Side-chain replacements in a minibinder against a Massilia PqqD family chaperone

The starting design, a 91-residue minibinder, lay with its first strand along a strand of the target, the HPr-rel-A system PqqD family peptide chaperone from Massilia. All structures here were computed, and every gain, loss or tie is likewise an estimate rather than a measurement.

Target sequence: MEAGDTWYLRPGQHLQYHGWDDEYLVYNDLSGDTHLLGAPAIEILLALKPASATRQALMALLKAEFDIDDVELEEETDALLEQMKRLYLVDTIAC

Starting binder: MSYIISIPGNGLLQTLLKLLKILMPRSGKESKEKYEEIEAKIKEYMKKHGEDEITEELKEEVEEIEEVDDNLKKFKEIVYILLKMKERKKQ

Computed backbone of the complex, before any changes:
């Protein structure tokens, strides 16, 4: 993953959100898909809802909100973003 | 670290089964038996109605779930939300 990559929510979805504790249920009422997301994944979705963000900005968001080791932060952020991309929740534009 | 659990739209009842497993306490023996009972009821419902059909019978089964812990309260709320979302789409 390149540090300048820009991430955004995939258009054409209609997501309903319901949260409790540190977990969120996200339901796509167009596709019927159901996602149970932990707090880091939902923070990414909420951050991308108003506008796209760089990979670096998302890493900074996760660092600020969660107690993630600096050594693990980049790998964990990339793993989350790739999983969310495979689920058609987000996508990326290389910069 | 947290994982994402995602289930395609054709698997709503399978979603509920997977959620039960996630919410089941690993060390709670008495709670574990209750979760397994609920799992069995959902599986029996699926055999009777199929995976894609949401009926009033399912709503009644979910409503009668005894909320023996906070995770079953979460599960029950999740089911109500998903059923409500499905009903809105049918309008």
């Amino acid at each position: 993953m390149e540090a300048g990559d820009t991430w955004y929510l995939r258009p054409g979805q209609h997501l309903q959100y319901h949260g409790w504790d540190d977990e969120y249920l996200v339901y796509n009422d167009l596709s019927g898909d159901t996602h149970l997301l932990g707090a880091p994944a939902i923070e990414i979705l909420l951050a991308l809802k108003p506008a796209s963000a760089t990979r670096q900005a998302l890493m900074a968001l996760l660092k600020a909100e969660f107690d993630i080791d600096d050594v693990e932060l980049e790998e964990e952020t990339d793993a989350l973003l790739e999983q969310m991309k495979r689920l058609y929740l987000v996508d990326t534009i290389a910069c | 670290m947290s994982y994402i659990i995602s289930i395609p739209g054709n698997g709503l009842l399978q979603t509920l089964l997977k959620l039960l497993k996630i919410l089941m306490p690993r060390s709670g023996k008495e709670s574990k038996e209750k979760y397994e009972e609920i799992e069995a009821k959902i599986k029996e419902y699926m055999k009777k109605h199929g995976e894609d059909e949401i009926t009033e019978e399912l709503k009644e089964e979910v409503e009668e779930i005894e909320e023996v812990d906070d995770n079953l309260k979460k599960f029950k709320e999740i089911v109500y939300i998903l059923l409500k979302m499905k009903e809105r789409k049918k309008q």

Binder Ile5 and Ile7 made backbone hydrogen bonds with target Leu36 and Thr34, while binder Ser6 and Gly9 bonded to target His35 and Asp33. Binder Ile4 sat among target Leu37, Ala41, Gln83 and Leu87. The binder's fourth helix covered the target's sheet around His18, Trp20, Leu25 and Tyr27. This design was the first running best.

1. The binder with I7V and L82N was predicted to underperform the running best. No reliable pose emerged. Binder Ile7 had paired with target Thr34, and Leu82, in the fourth helix, had rested against target Leu25 and Tyr27. A polar asparagine may suit that greasy surface poorly, but the two replacements were not separated.

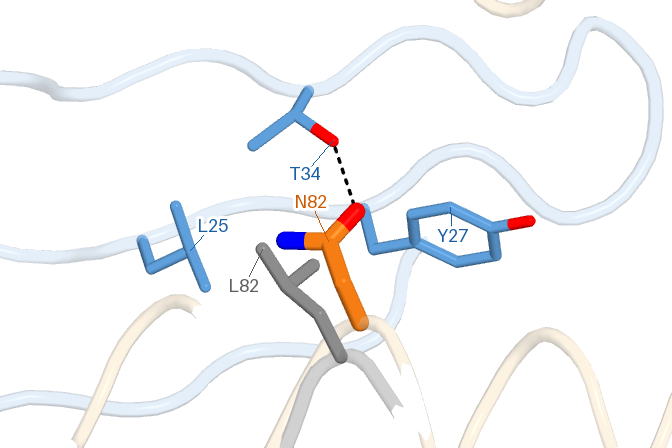
L82N near target Leu25, Tyr27 and Thr34, with the old side chain gray, the new one orange and target residues blue. Each close-up shows one of several predicted models, with close polar atoms joined by dashes; the text counts only contacts that most of the models share.

2. Carrying I78T, the binder was expected to bind worse than the running best. Ile78, in the fourth helix, had lain against target Trp20 and Leu25, and the variant could not be placed with confidence. Threonine is smaller, more polar and less suited to a helix, so it probably covered this hydrophobic patch less well.

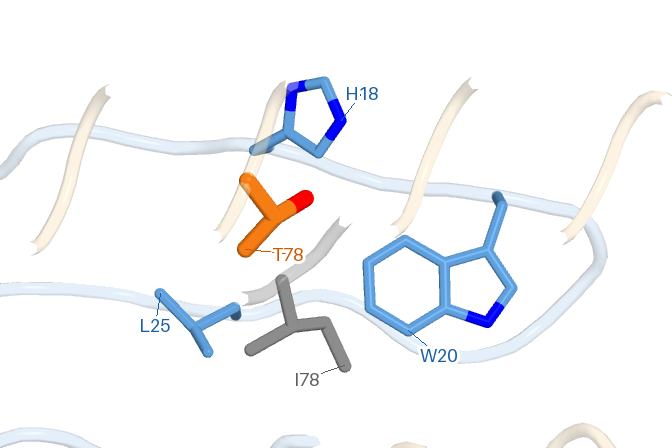
I78T with target His18, Trp20 and Leu25.

3. The K74R, L82F and K86Y variant was modelled as binding far more tightly, and became the running best. All three sit in the fourth helix. Arg74 kept the lysine's contact with target Trp20 and added salt bridges to Asp22 and Glu23. Phe82 only grazed target Leu25 and Thr34, and Tyr86 made no lasting contact. Elsewhere, binder Arg26 paired with target Glu23, while binder Leu12 and Lys89 reached target Tyr27. Better charge pairing may have helped, though no single replacement can be credited.

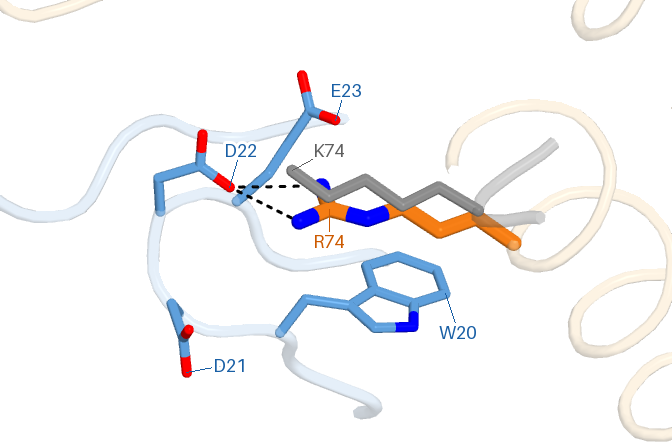
K74R with target Trp20, Asp21, Asp22 and Glu23.

4. The binder with I5V and I7L was predicted to fall short of the running best. Both strand positions kept their backbone bonds to target Leu36 and Thr34, but Val5 lost the packing against Leu36, and binder Met85 left target Gln16. Leucine favors strands less than isoleucine does, which may have mattered, though the contacts did not settle the cause.

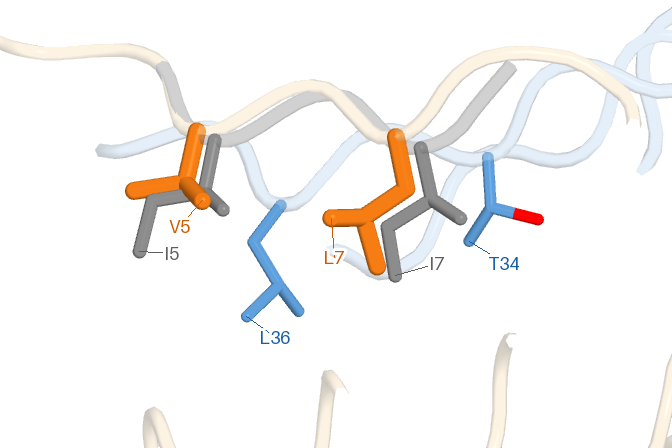
I5V and I7L with target Thr34 and Leu36.

5. Carrying L19K, R74Y and E77K, the binder was computed to bind far worse, with no dependable pose. Binder Arg74 had bridged to target Asp22 and Glu23, Glu77 had hydrogen-bonded to target Trp20, and Leu19, in the first helix, had brushed target Leu25. Removing one charge, reversing another and putting a third in a hydrophobic spot could each have contributed.

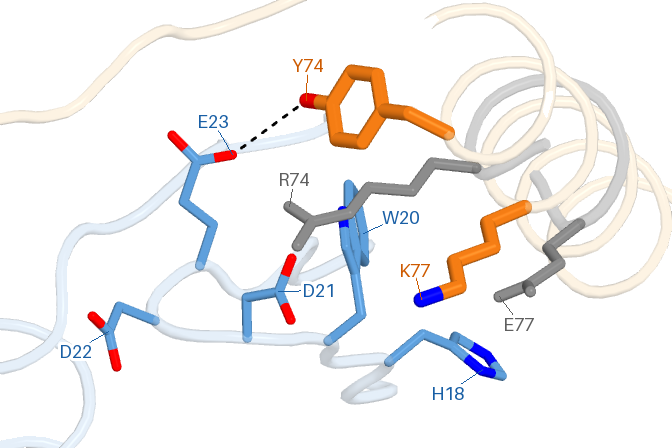
R74Y and E77K with target His18, Trp20, Asp22 and Glu23.

6. The P8N variant had a far lower predicted affinity than the running best. Its position on the target became uncertain, although binder Pro8 had only skimmed target Asp33. That contact hardly explains the loss. Proline restricts the backbone, so it may have shaped the loop just after the pairing strand.

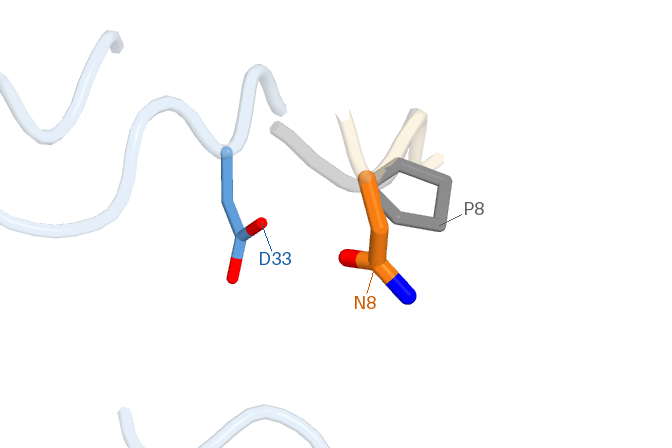
P8N beside target Asp33.

7. The binder with M1K and Y3L was expected to underperform the running best. At the N-terminus, Lys1 lost methionine's faint contact with target Glu76. Leu3 kept the backbone bond to target Gly38 but gave up tyrosine's packing and its hydrogen bond to Glu23, which a leucine side chain cannot make. Binder Lys89 also lost its bond to target Tyr27. The tyrosine is the likelier cause, though it was not changed alone.

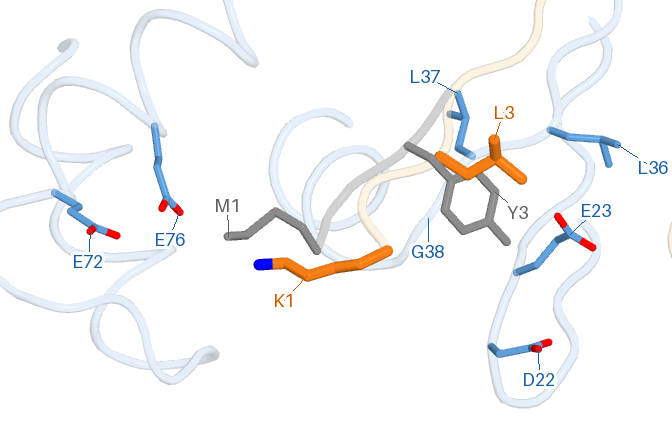
Y3L and M1K with target Glu23, Leu37, Gly38 and Glu76.

8. Carrying T15N, the binder was predicted to bind worse than the running best. Thr15, in the first helix, had nestled against target Thr34, whereas asparagine only brushed Gly32 and Thr34. Binder Ile81 gained target Leu25, but binder Ser2 and Met85 lost target Pro40 and Gln16. Threonine's methyl group probably gave a closer fit than the polar amide.

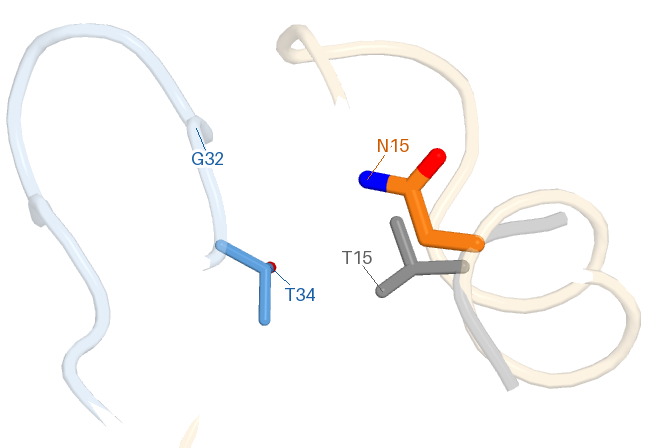
T15N with target Gly32 and Thr34.

9. The I4V and R26E variant was modelled as binding far less tightly, and no convincing complex formed. Binder Ile4 had filled a pocket lined by target Leu37, Ala41, Leu80, Gln83 and Leu87, and Arg26, in the first helix, had paired with target Glu23. Valine could underfill the pocket and glutamate could repel Glu23, so either might be responsible.

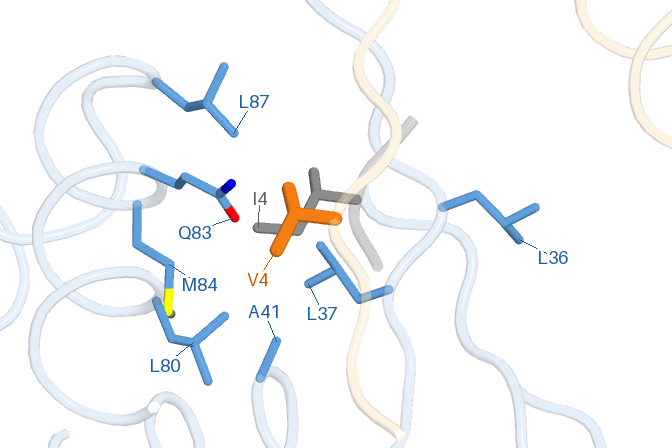
I4V among target Leu37, Ala41, Leu80, Gln83 and Leu87.

10. The binder with S2N, I7V and E77P was computed to trail the running best. Asn2 lost serine's contacts with target Pro40 and Leu80, while Val7 kept the backbone bond to target Thr34. Pro77 touched target Trp20 without glutamate's hydrogen bond. Binder Ile81, Phe82 and Arg88 gained contacts, but Arg26 lost target Glu23, and Arg74 lost target Trp20 and Asp22. Proline may have distorted the fourth helix.

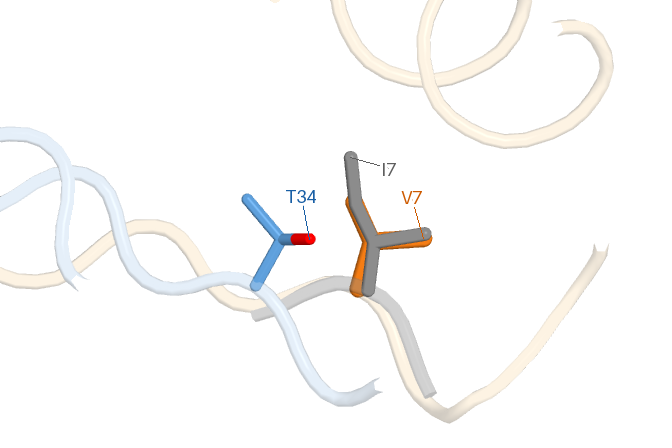
I7V beside target Thr34.

11. Carrying Y3I, I78M and F82T, the binder was expected to bind far worse. Ile3 abandoned tyrosine's partners, target Glu23 and Gly38, for the pocket around Leu37, Leu80 and Leu87. Binder Ile4 moved from target Ala41 and Gln83 to Glu23 and Leu36, suggesting that the strand had slipped by one residue. Met78 added target Leu36, and Thr82 only grazed Leu25. The new hydrophobic contacts apparently did not make up for the rearrangement.

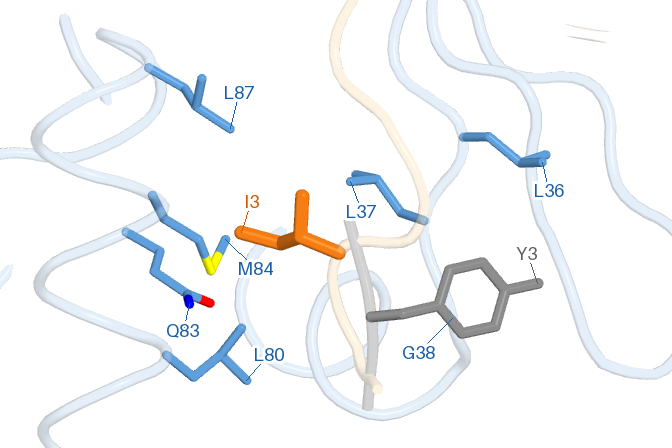
Y3I with target Leu37, Gly38, Leu80, Gln83, Met84 and Leu87.

12. The S6Y, G9S and K89Y variant had a far weaker predicted affinity, and no trustworthy pose. Binder Ser6, Gly9 and Lys89 had hydrogen-bonded to target His35, Asp33 and Tyr27, respectively. Tyrosine may be too bulky at strand position 6, and the loop may need glycine's backbone freedom, but neither was tested alone.

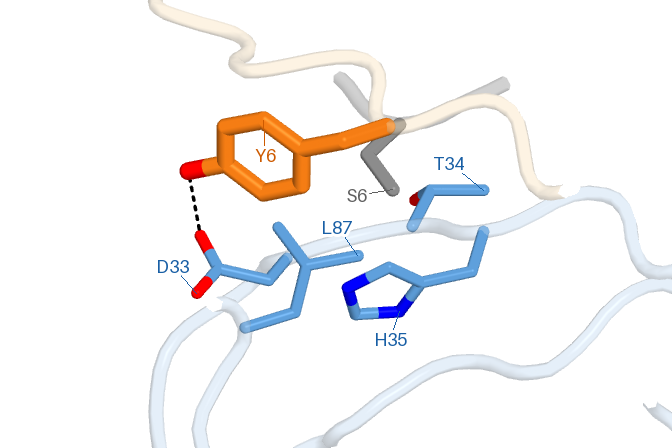
S6Y with target Asp33, Thr34, His35 and Leu87.

13. The binder with I22F was predicted to fall far below the running best. Ile22, in the first helix, had made only slight contact with target Leu36, yet the variant had no well-defined placement. The old contact explains little. The larger ring may have crowded the binder's core or the adjoining interface.

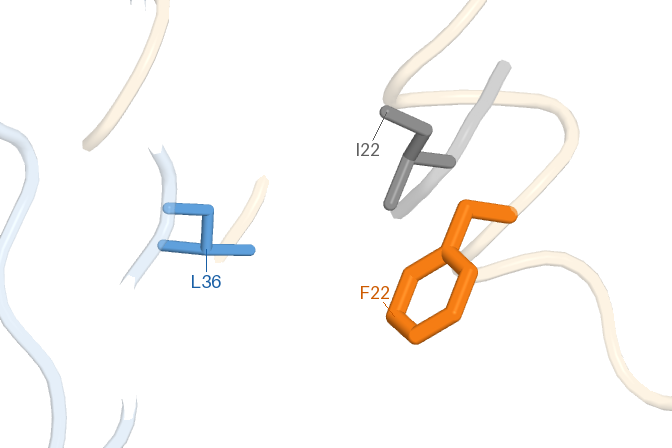
I22F near target Leu36.

14. Carrying I5V alone, the binder was expected to bind like the running best, which stayed unchanged. Val5 kept the backbone bond to target Leu36 without the packing, and binder Lys89 lost its bond to target Tyr27. The backbone seems to matter most at position 5. This also points to I7L, alone or in combination, as the problem in variant 4.

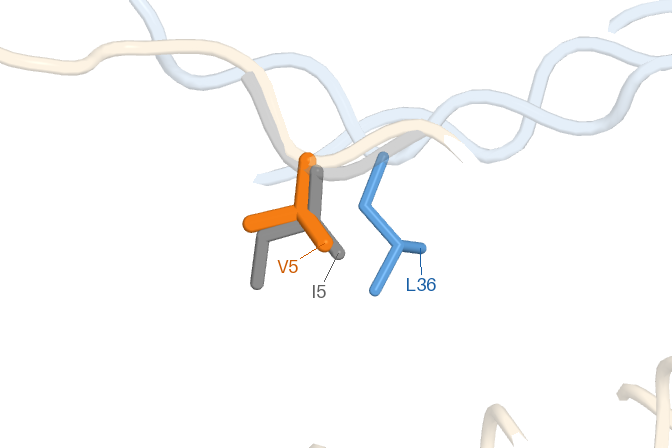
I5V beside target Leu36.

15. The M1N, I4W and I7L variant was modelled as binding far less tightly. Asn1 had no stable partner, and Leu7 kept its backbone bond to target Thr34. Trp4 retained isoleucine's pocket contacts and added target Met84. However, binder Ser2 left target Pro40, Tyr3 lost its backbone bond to target Gly38, and Met85 left target Gln16. The large ring may have pried the N-terminus away, although I7L was already suspect.

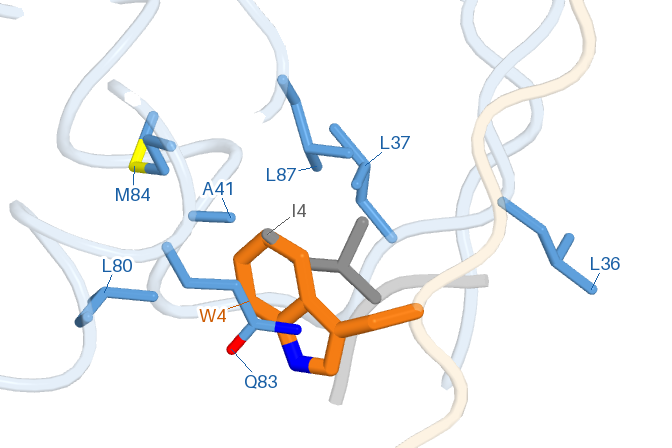
I4W among target Leu37, Ala41, Leu80, Gln83, Met84 and Leu87.

16. The binder with I81F and Y86H was predicted to outbind the running best, and replaced it. In the fourth helix, Ile81 had touched only target His18, whereas Phe81 spread across Gln16, Tyr17, His18 and Leu25. Binder Glu77 and Phe82 also settled against target His18 and Leu25. Neither residue at position 86 held a target contact, so broader coverage by the ring is a plausible explanation, though not an isolated one.

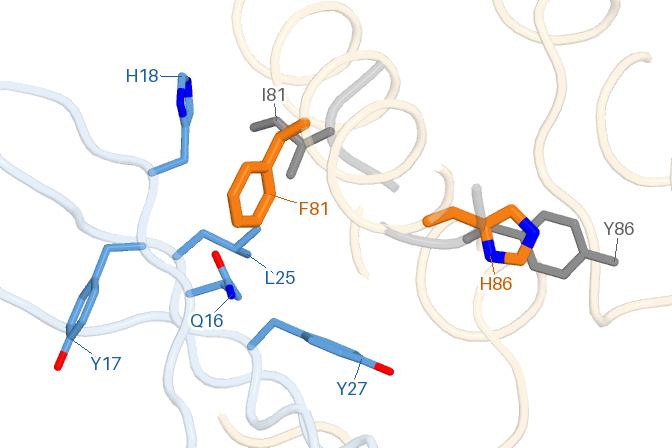
I81F and Y86H with target Gln16, Tyr17, His18, Leu25 and Tyr27.

17. Carrying R74K and F75I, the binder was computed to bind about as well as the running best, and neither replacement was kept. Lys74 preserved the contact with target Trp20 and both salt bridges, to Asp22 and Glu23. Position 75, next along the helix, stayed clear of the target. Either long, positive side chain appears adequate at 74, which cautions against crediting arginine for variant 3.

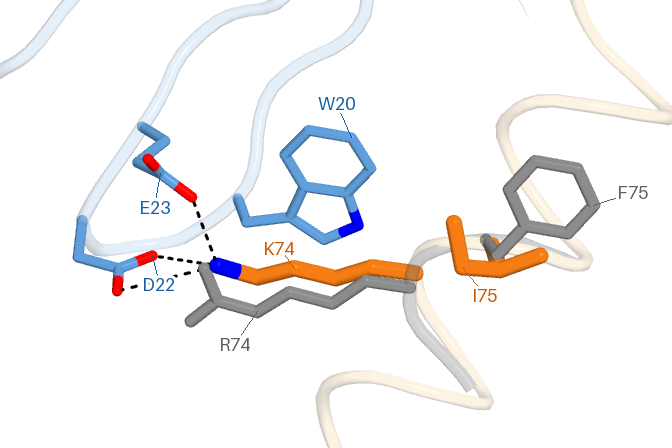
R74K and F75I with target Trp20, Asp22 and Glu23.

18. The S2W variant was predicted to bind more tightly, and became the running best. Binder Ser2 had touched only target Pro40, while Trp2 also reached Leu62, Phe66, Ile68, Glu76 and Leu80. Binder Ile4 traded target Leu87 for Met84 and a hydrogen bond to Gln83, and Arg74 lost its bridge to target Glu23. This lone replacement probably helped by filling a largely hydrophobic hollow that serine left open.

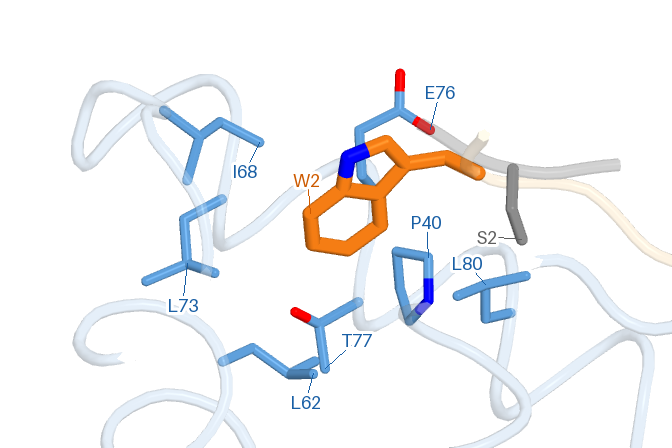
S2W with target Pro40, Leu62, Ile68, Glu76 and Leu80.

The best design overall carried S2W, K74R, I81F, L82F and Y86H (originally Lys86). Its interface was modelled with confidence, and its predicted binding was far better than that of the start.

Final binder: MWYIISIPGNGLLQTLLKLLKILMPRSGKESKEKYEEIEAKIKEYMKKHGEDEITEELKEEVEEIEEVDDNLKRFKEIVYFFLKMHERKKQ

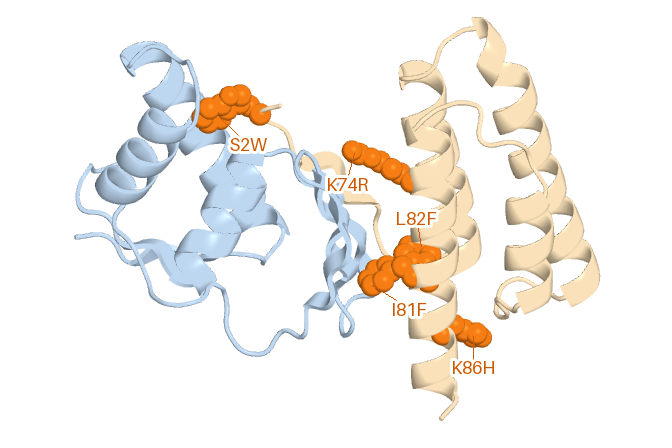
The final complex, with the target pale blue, the binder pale orange and the side chains that differ from the start as orange spheres.

For this target, the predictions favor a binder strand held in register along target Thr34 to Gly38. On the binder, they favor tryptophan at 2 for the hollow by target Pro40, tyrosine at 3 to reach target Glu23, and isoleucine at 4 for the neighboring pocket. Position 5 accepts isoleucine or valine, while Ser6, Ile7, Pro8 and Gly9 are best retained.

Across the target's sheet, they favor binder Thr15, hydrophobic Ile78, Phe81 and Phe82, and Glu77 for hydrogen bonds to target His18 and Trp20. Positive side chains at binder 26 and 74 suit target Asp22 and Glu23. They disfavor polar residues on the hydrophobic patch, extra bulk at 22 and, less certainly because these came in combinations, bulk at 4 or 6, charge reversals and proline in the fourth helix.